Scientist: What stands out on this target is an arginine: a long, positively charged side chain in a loop, with serines close by. The target is transcription initiation factor IIB from Pezizomycotina, possibly one domain of it, and the binder is a minibinder of 94 residues.
Target: MPKPSKKATAEATGALAAPDGYQTTTSTNAKDLCTRYCSQLGLKSQQFVKISQGLAEKVSTVGDLAGRSPLSVAAACIYMASALLGKPKSAKEISQVAGVSDGTIRTAYKYLYADREKLIEPEWIADGKGKMDNLPVS
Starting design: PPSAYLIDLRNDPQFAQRQFRQGIISIRQFRRQMRDYLQFAQNANDQLQQQQQQQQQQQQDDQDEDQDENEQQIRELQRLIRFLRRILRRIIYQ

Predicted starting complex, target first:
């Protein structure tokens, strides 16, 4: 029976300026999970998905969550994005959707919060959509 | 770069299994989470094995103690992959 080794070559092709394929693959997988998790959490506006995916992309290039699974990255990004947009989801709610512990989410979020000024784009706050003051302090 | 998803993979699949056993998540949610973990563990394993092959080609005359750590990580991932496959097989037959 032939092995299904035909995977992944396409997954690495988008990494022109990115680090090795591992971090690029983690970012790509985390962005796909953001779409699914936001839907499962009832976060219906496309801004939740876009901001979560943007965070997942930016954090992979600076290595803040290096060695974390794409499930953990997506969960932590949604934790930040949902709070930023004023519809906060608890770490426990997200843990049930993502299959990662709420402790993992809070630990990963601590790194995102420390870098929030670098990670959060000004357009995500413009026109009163997101508010930095909504972020849980960590 | 990090060699694998090991920081989270050592504990969080068991957390998800506990949630399912406690009735907190549905069997459909649990199956999806286990499939996600399996896919990502397989991806990490493939990347570590590819990385190990490149190191062996570069170090025909040299020894690198980092190769032993990569081999241990590969063994941990393969153990996890077998665990996830066993769980998914049992879910499918229900």
How does the starting design meet that arginine?

Colleague: The arginine is R68, and the binder's D8, on helix 1, forms a salt bridge with it while hydrogen-bonding around S69 and S72. Further along helix 1, D12 and F15 meet the target's V100-S101 loop. On helix 2, D36 pairs with a second target arginine, R36, Y37 reaches L71 and G99, and F40 rests on P70. All of this comes from modeled structures, and the effects on binding are computed estimates that no experiment has tested.

Scientist: Then the starting design is our first template. Round 1 is F40->Y/D46->Q/I92->A, with the first two on helix 2 and the third on helix 3. What happens?

Colleague: The trio is predicted to be strongly deleterious, so the template stays. The binder docks differently. F40 leaves P70, and Y40 instead hydrogen-bonds to R36, leans on L71 and pairs backbone to backbone with G99. D46 had only grazed K7, and I92 touches nothing before or after. New contacts at Y40 evidently don't make up for the changed pose, though the contacts can't say which mutation causes it.

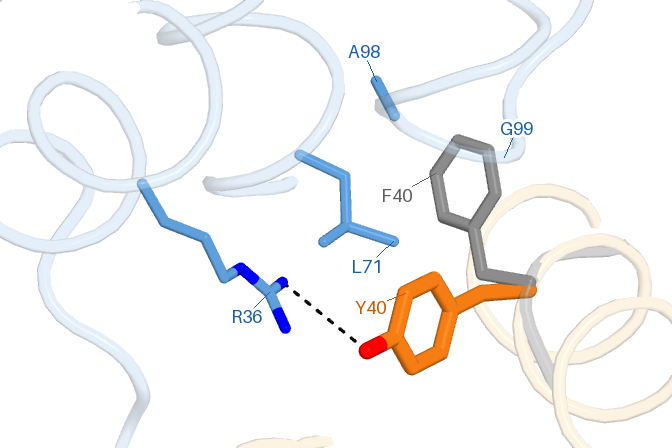
Binder mutation F40->Y, with the old side chain in gray, the new one in orange and target residues R36, L71, A98 and G99 in blue; the old binder is laid onto the new pose. These views use one predicted model apiece and draw its polar contacts as dashes; the description keeps to bonds found in a majority of the models.

Scientist: Round 2 puts F40->Y with P1->G, at the binder's loose N-terminal end. Does it fare any differently?

Colleague: No, binding is again predicted to be much worse, and the template holds. P1 has no steady contact in either form. Y40 swaps P70 for L71, and once more the whole pose changes. Tyrosine adds a polar hydroxyl to the ring, which may suit the greasy P70 spot less well, but the paired mutation keeps that tentative.

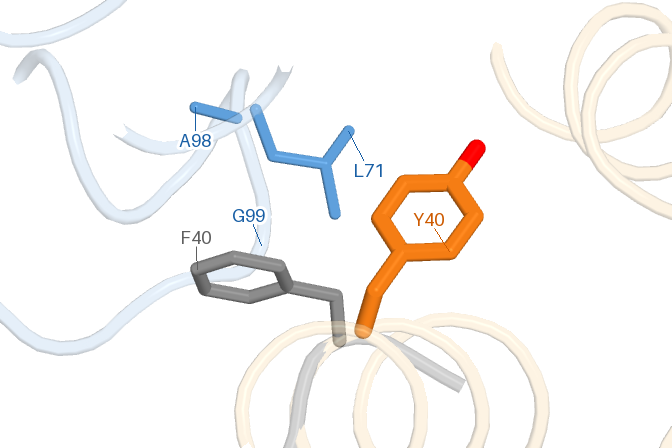
Binder mutation F40->Y near target residues L71, A98 and G99, with the old binder laid onto the new pose.

Scientist: Round 3 moves to helix 1, with I7->H/F15->Y. What do the predictions say?

Colleague: They call it highly damaging, and the template is kept. F15 normally sits against S95, V100 and S101. In the variant's different pose, Y15 lies against T24, T25, T26 and S27, a separate stretch of the target. I7 made only faint contact with A66 and R68, and H7 makes none. The loop contact at F15 is gone, but the two mutations can't be judged apart.

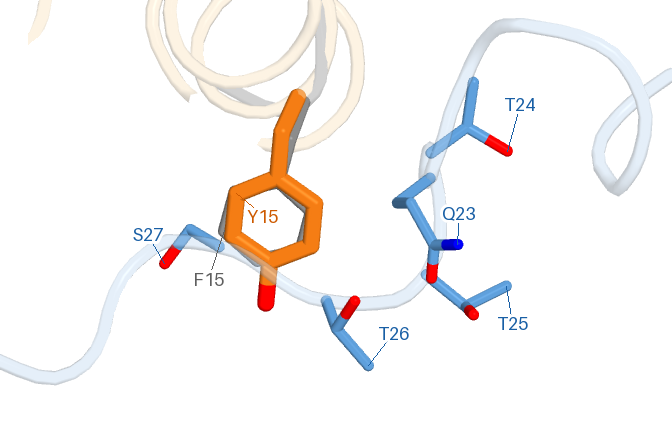
Binder mutation F15->Y near target residues Q23, T24, T25, T26 and S27, with the old binder laid onto the new pose.

Scientist: In round 4, helix 2 carries R32->G/F40->M. Is a flexible, greasy side chain acceptable at 40?

Colleague: This pair is predicted to impair binding severely, so neither mutation is carried forward. M40 itself is well placed, touching S69, P70 and L71. G32 loses R32's contact with R36, a contact between like charges. The pose also shifts, costing D8 its packing against R68, and A16 and Y37 theirs against G99. Glycine tends to loosen helices, which may contribute, but methionine isn't cleared either.

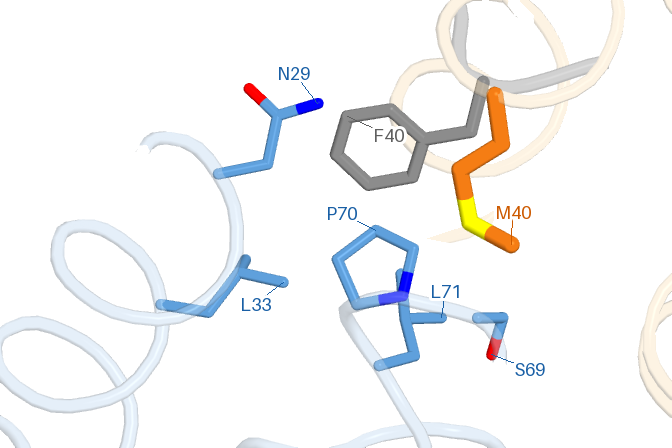
Binder mutation F40->M near target residues N29, L33, S69, P70 and L71.

Scientist: Round 5 reverses two charges, D8->R/R32->E. How does that turn out?

Colleague: Much worse, by prediction, and the template stands. The model finds no binding arrangement it can trust, so there are no new contacts to read. D8 had the salt bridge with R68, and an arginine there would set positive against positive, a likely part of the problem. R32->E would bring opposite charge towards R36, which sounds favorable, yet it doesn't rescue the pair.

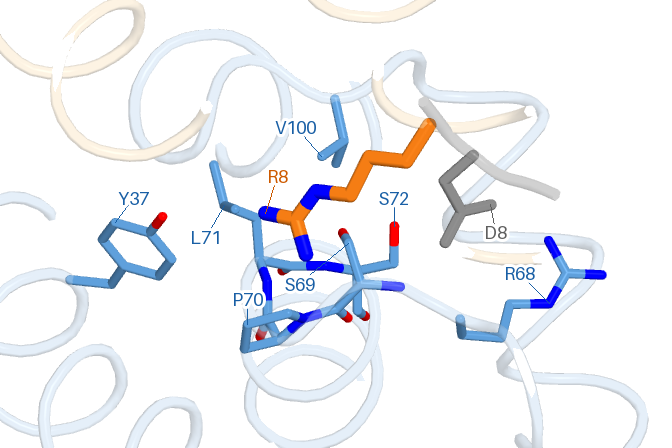
Binder mutation D8->R near target residues Y37, R68, S69, P70, L71, S72 and V100, with the variant laid onto the earlier design's pose.

Scientist: Round 6 is gentler on paper: D8->N/Q29->A/D46->E. Does position 8 need its charge, or just its shape?

Colleague: The set is predicted to be strongly deleterious, and the template remains. N8 is nearly the size of D8 but uncharged, and it merely brushes R68; the salt bridge and the bonds around S69 and S72 are gone. D12 also loses a hydrogen bond to S101, and Y37 its packing on G99. Q29 and D46 had only slight contacts to lose. Loss of charge at 8 is the likeliest reason, though not an isolated one.

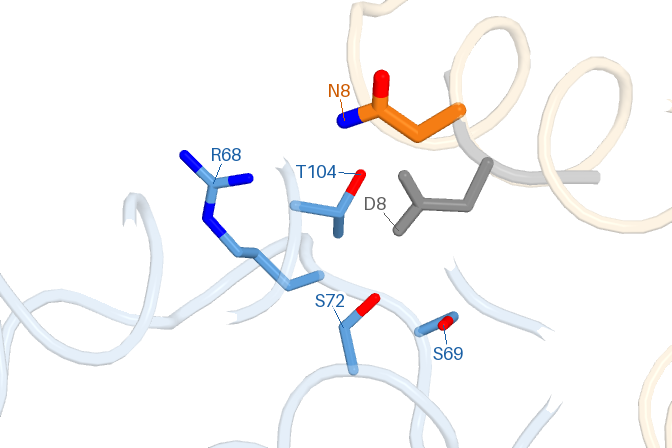
Binder mutation D8->N near target residues R68, S69, S72 and T104.

Scientist: Round 7 pairs I24->Q, in the loop between helices, with Y37->E on helix 2. What is the verdict?

Colleague: A steep predicted loss of binding, with no dependable pose, so the template is unchanged. I24 had rested on Q96, while Y37 covered L71 and G99 and hydrogen-bonded to G99's backbone. Glutamate swaps an aromatic ring for a charge beside L71, a plausible handicap, but the polar change at 24 could matter too.

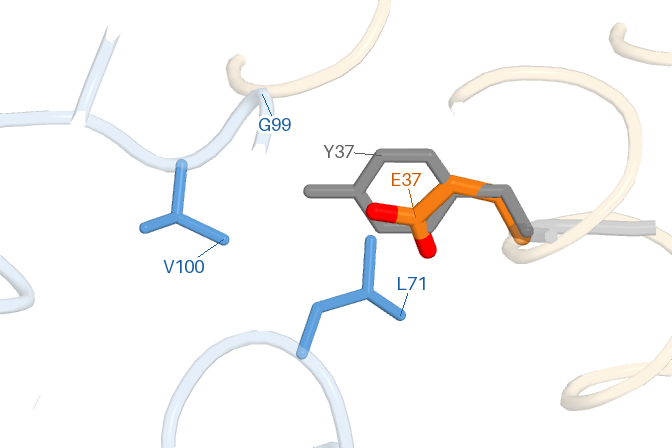
Binder mutation Y37->E near target residues L71, G99 and V100, with the variant laid onto the earlier design's pose.

Scientist: Round 8 is Y37->H/F40->Y, two ring-for-ring swaps on helix 2. Are they tolerated?

Colleague: Yes, the pair is predicted to be neutral, which isn't enough to replace the template. H37 keeps L71 and the hydrogen bond to G99's backbone, losing only the packing on G99. Y40 stays on P70 this time. The pose shifts a little and D8 no longer packs on R68. Histidine probably works because it is still a ring that can hydrogen-bond.

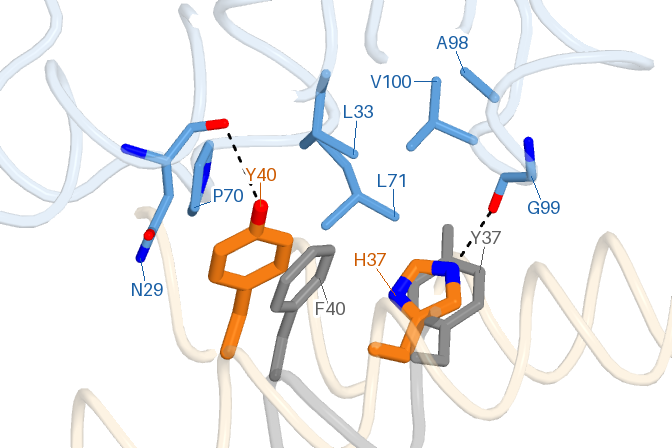
Binder mutations Y37->H and F40->Y near target residues N29, L33, P70, L71, A98, G99 and V100.

Scientist: Round 9 returns to helix 1 with D12->N/F15->M. Does the loop around V100 accept them?

Colleague: It seems to: binding is predicted to be about the same, and the template stays. N12 still touches V100 and hydrogen-bonds to S101 and T104, adding a bond to S101's backbone. M15 keeps V100 and S101 but trades S95 for G99. D8 gains contact with S69, while A16 loses G99. Position 12 meets polar partners, not an arginine, so an uncharged amide may serve there.

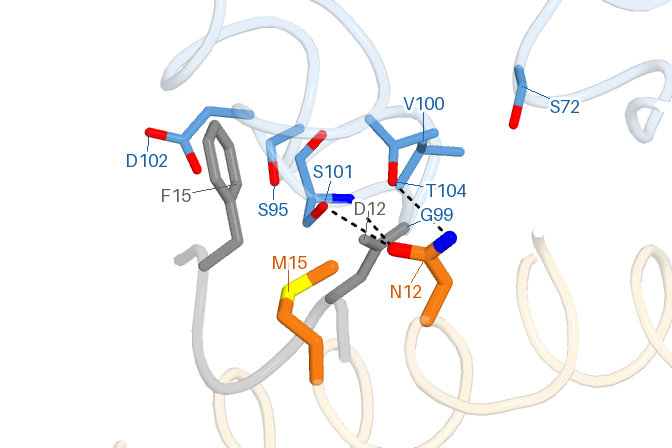
Binder mutations D12->N and F15->M near target residues S72, S95, G99, V100, S101, D102 and T104.

Scientist: Round 10 keeps to helix 2 with Y37->H/N43->L/D46->Q. Where does this one land?

Colleague: It is predicted to be beneficial, and all three mutations enter the template. The contacts don't explain the gain. H37 again holds L71 and G99's backbone without packing on G99. L43 grazes T25 and N29 just as N43 did, and Q46 gives up a faint touch on K7. D8 even loses some contact with R68 and S69, though its salt bridge survives. The credit belongs to the set.

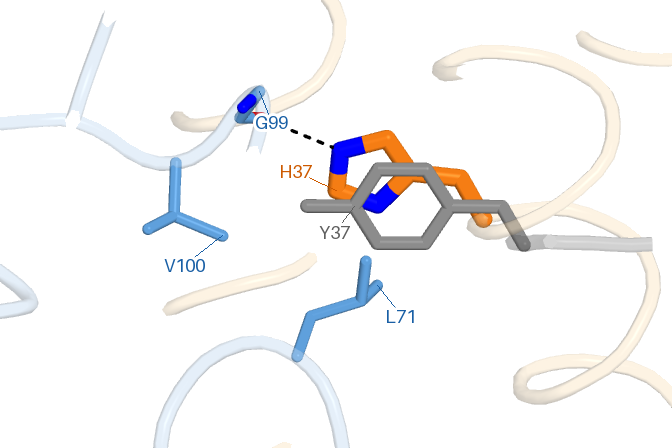
Binder mutation Y37->H near target residues L71, G99 and V100.

Scientist: So the template now has H37, L43 and Q46. Round 11 adds D12->P on helix 1 and D36->H on helix 2. What follows?

Colleague: Binding is predicted to be far worse, with no credible pose, and the template is retained. D12 had bonded to S101 and T104, and D36 had paired with R36. Proline can't make those side-chain hydrogen bonds and usually disrupts a helix, while histidine gives up aspartate's negative charge. Either could be to blame.

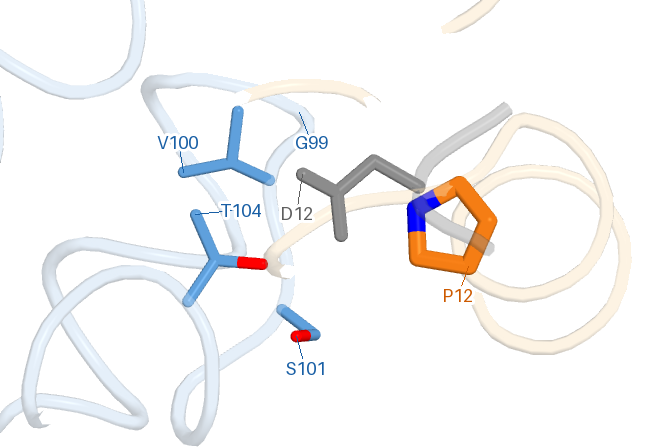
Binder mutation D12->P near target residues G99, V100, S101 and T104, with the variant laid onto the earlier design's pose.

Scientist: Round 12 is Y5->D/D8->S on helix 1 with H37->I on helix 2. Can an acid at 5 stand in for the one at 8?

Colleague: Not here: the trio is predicted to be highly damaging, and the template is kept. D5 does bond to the backbone of R68 and S69, but no salt bridge replaces D8's. S8 reaches only S69 and S72. I37 barely meets L71 and can't hydrogen-bond to G99's backbone through its side chain. The pose shifts, and D12 loses V100 and S101. Losing the charge at 8 and the polar ring at 37 both look costly, but they aren't separated.

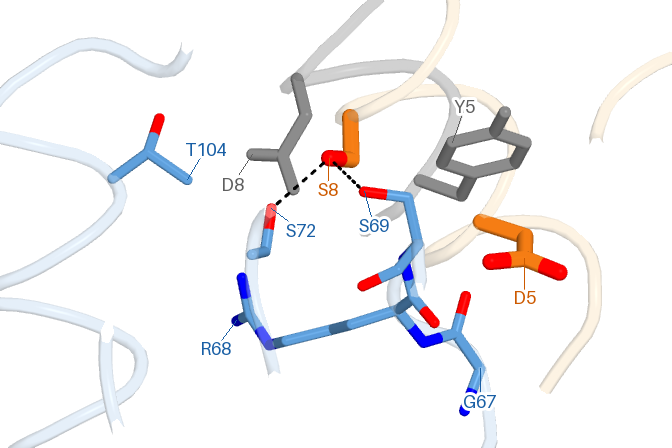
Binder mutations Y5->D and D8->S near target residues G67, R68, S69, S72 and T104.

Scientist: Round 13 lengthens the acid with D8->E, and L43->N restores the starting residue at 43. Does the extra length help or hurt?

Colleague: The pair is predicted to bind better, so E8 and N43 join the template. E8 keeps the salt bridge with R68, hydrogen-bonds to S69 and S72 as well as to S69's backbone, and touches T104. D12 gives up its own packing on T104. Position 43 grazes T25 and N29 either way. The longer acid, with its charge kept and its reach extended, is the likelier source of the gain, though not a proven one.

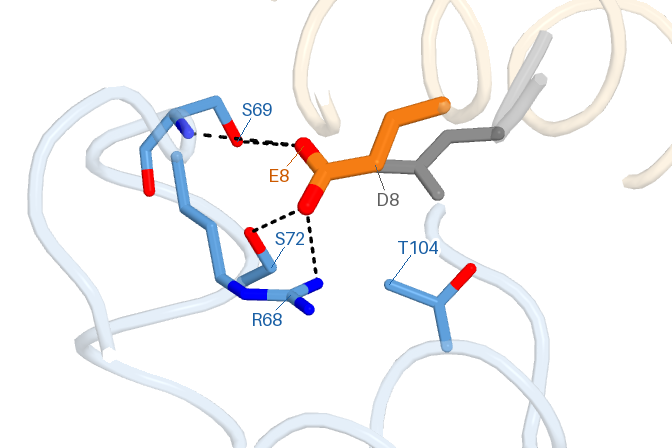
Binder mutation D8->E near target residues R68, S69, S72 and T104.

Scientist: Round 14 is P1->G/D36->L/L48->V. What becomes of the second arginine contact?

Colleague: The set is predicted to be severely deleterious, and the model offers no reliable pose; the template stays. D36 had a salt bridge with R36 and packed on L71. Leucine could suit L71 but can't answer R36's charge, a probable weakness. P1 and L48 had no steady target contacts, although that doesn't fully excuse them.

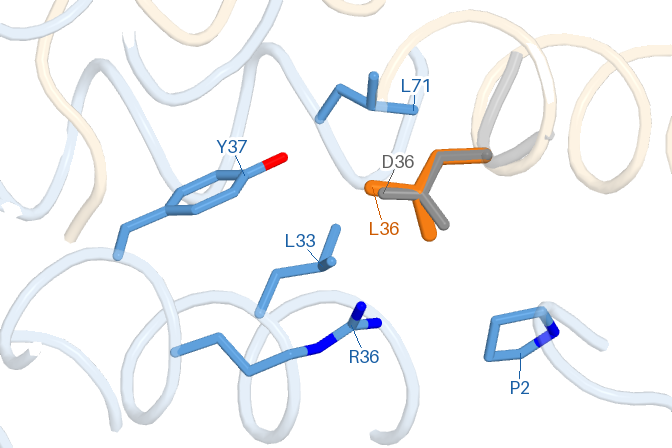
Binder mutation D36->L near target residues P2, L33, R36, Y37 and L71, with the variant laid onto the earlier design's pose.

Scientist: Round 15 tries F40->Y on the newer template, with Q50->A further along helix 2. Is tyrosine accepted now?

Colleague: It is predicted to impair binding, though less drastically than in rounds 1 and 2, so F40 and Q50 remain. Y40 keeps P70, adds S69 and hydrogen-bonds to G67's backbone. But the pose shifts, A4 loses R68, and E8 loses its bond to S69's backbone. Position 50 touches nothing in either form. The gain at 40 seems to come with losses around R68.

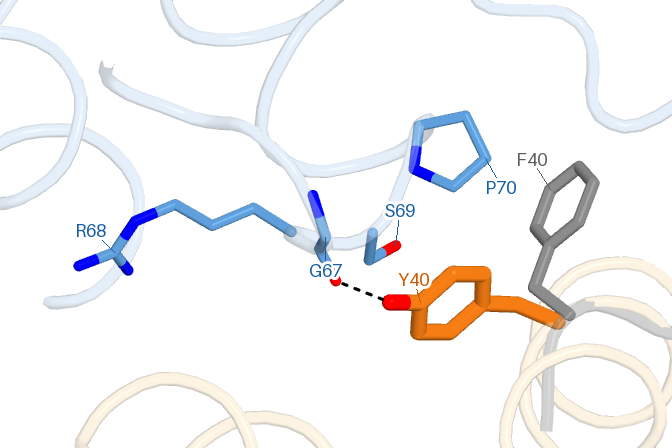
Binder mutation F40->Y near target residues G67, R68, S69 and P70, with the old binder laid onto the new pose.

Scientist: Round 16 pairs F40->Y with Q47->R, also on helix 2. Does a new contact at 47 change the picture?

Colleague: Binding is still predicted to be worse, and the template holds. R47 does settle on Y22, and D12 regains T104. Y40 bonds to G67's backbone and touches R68, S69 and P70. Yet the same two losses return: A4 from R68, and E8 from S69's backbone. More contacts elsewhere don't appear to offset them.

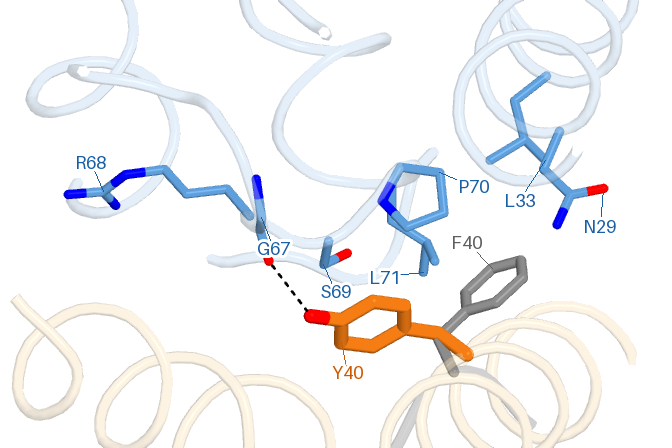
Binder mutation F40->Y near target residues N29, L33, G67, R68, S69, P70 and L71.

Scientist: Round 17 combines P1->G/F40->Y/L48->V. How does it compare?

Colleague: Much worse than the template by prediction, with no trustworthy pose, so nothing is carried over. F40's place on P70 is the only steady contact among the three originals. P1->G and L48->V also sat in round 14's failed set, so the blame can't be pinned on tyrosine alone.

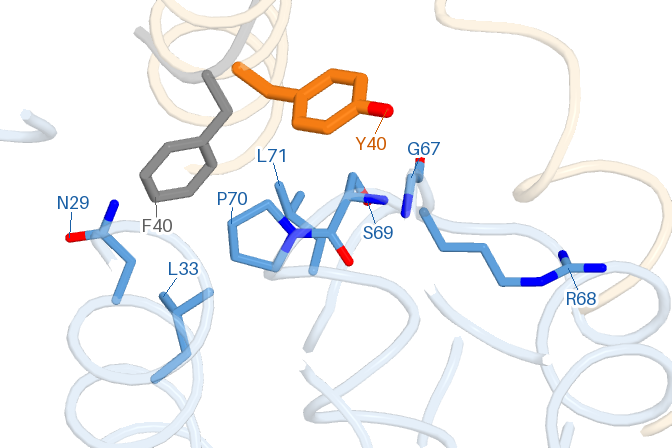
Binder mutation F40->Y near target residues N29, L33, G67, R68, S69, P70 and L71, with the variant laid onto the earlier design's pose.

Scientist: Which design comes out on top overall, then?

Colleague: The template from round 13. It differs from the start by D8->E, Y37->H and D46->Q, and it is predicted to bind far better than the starting design.
Final design: PPSAYLIELRNDPQFAQRQFRQGIISIRQFRRQMRDHLQFAQNANQQLQQQQQQQQQQQQDDQDEDQDENEQQIRELQRLIRFLRRILRRIIYQ

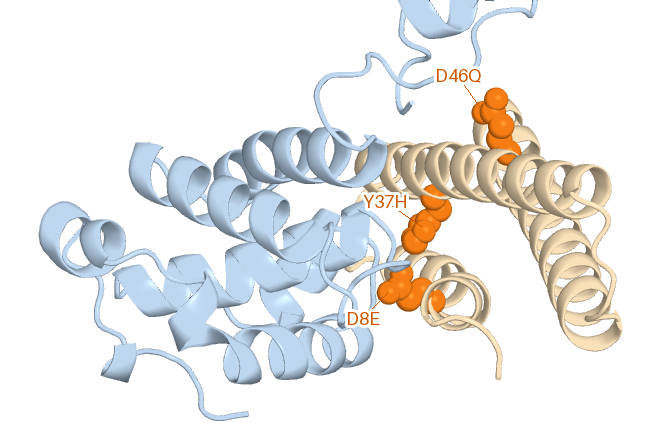
The whole final complex, with the target in pale blue, the binder in pale orange and the side chains that differ from the start as orange spheres.

Scientist: What does this target want from a binder?

Colleague: The predictions favor an acid at position 8, facing R68 and its serines. Glutamate appears in the best design, while arginine, asparagine and serine all sit in sets that fare far worse. Position 36 also seems to want its acid, for R36; histidine and leucine both come in failing combinations.

Scientist: And the positions around the V100 loop?

Colleague: Position 12 needs a side chain that can hydrogen-bond to S101 and T104. Aspartate works, asparagine is tolerated alongside F15->M, and proline is best avoided. Position 15 wants a sizeable greasy group: phenylalanine, or perhaps methionine. Position 37 favors a ring that can hydrogen-bond, tyrosine or histidine, over glutamate or isoleucine.

Scientist: That leaves position 40 and the edges.

Colleague: Keep phenylalanine at 40, on P70. Tyrosine never improves a template in six tries, and its one neutral result comes with Y37->H. Methionine is unresolved, since it was only tried with R32->G. I24, I25, Q19 and Q33 gather around Q96; of these only I24 was changed, to glutamine, in a failing pair. Above all, avoid putting positive charge against R68, and be wary of a new contact that pulls the acid at 8 out of place. Most mutations came in company, so these are leanings, not rules.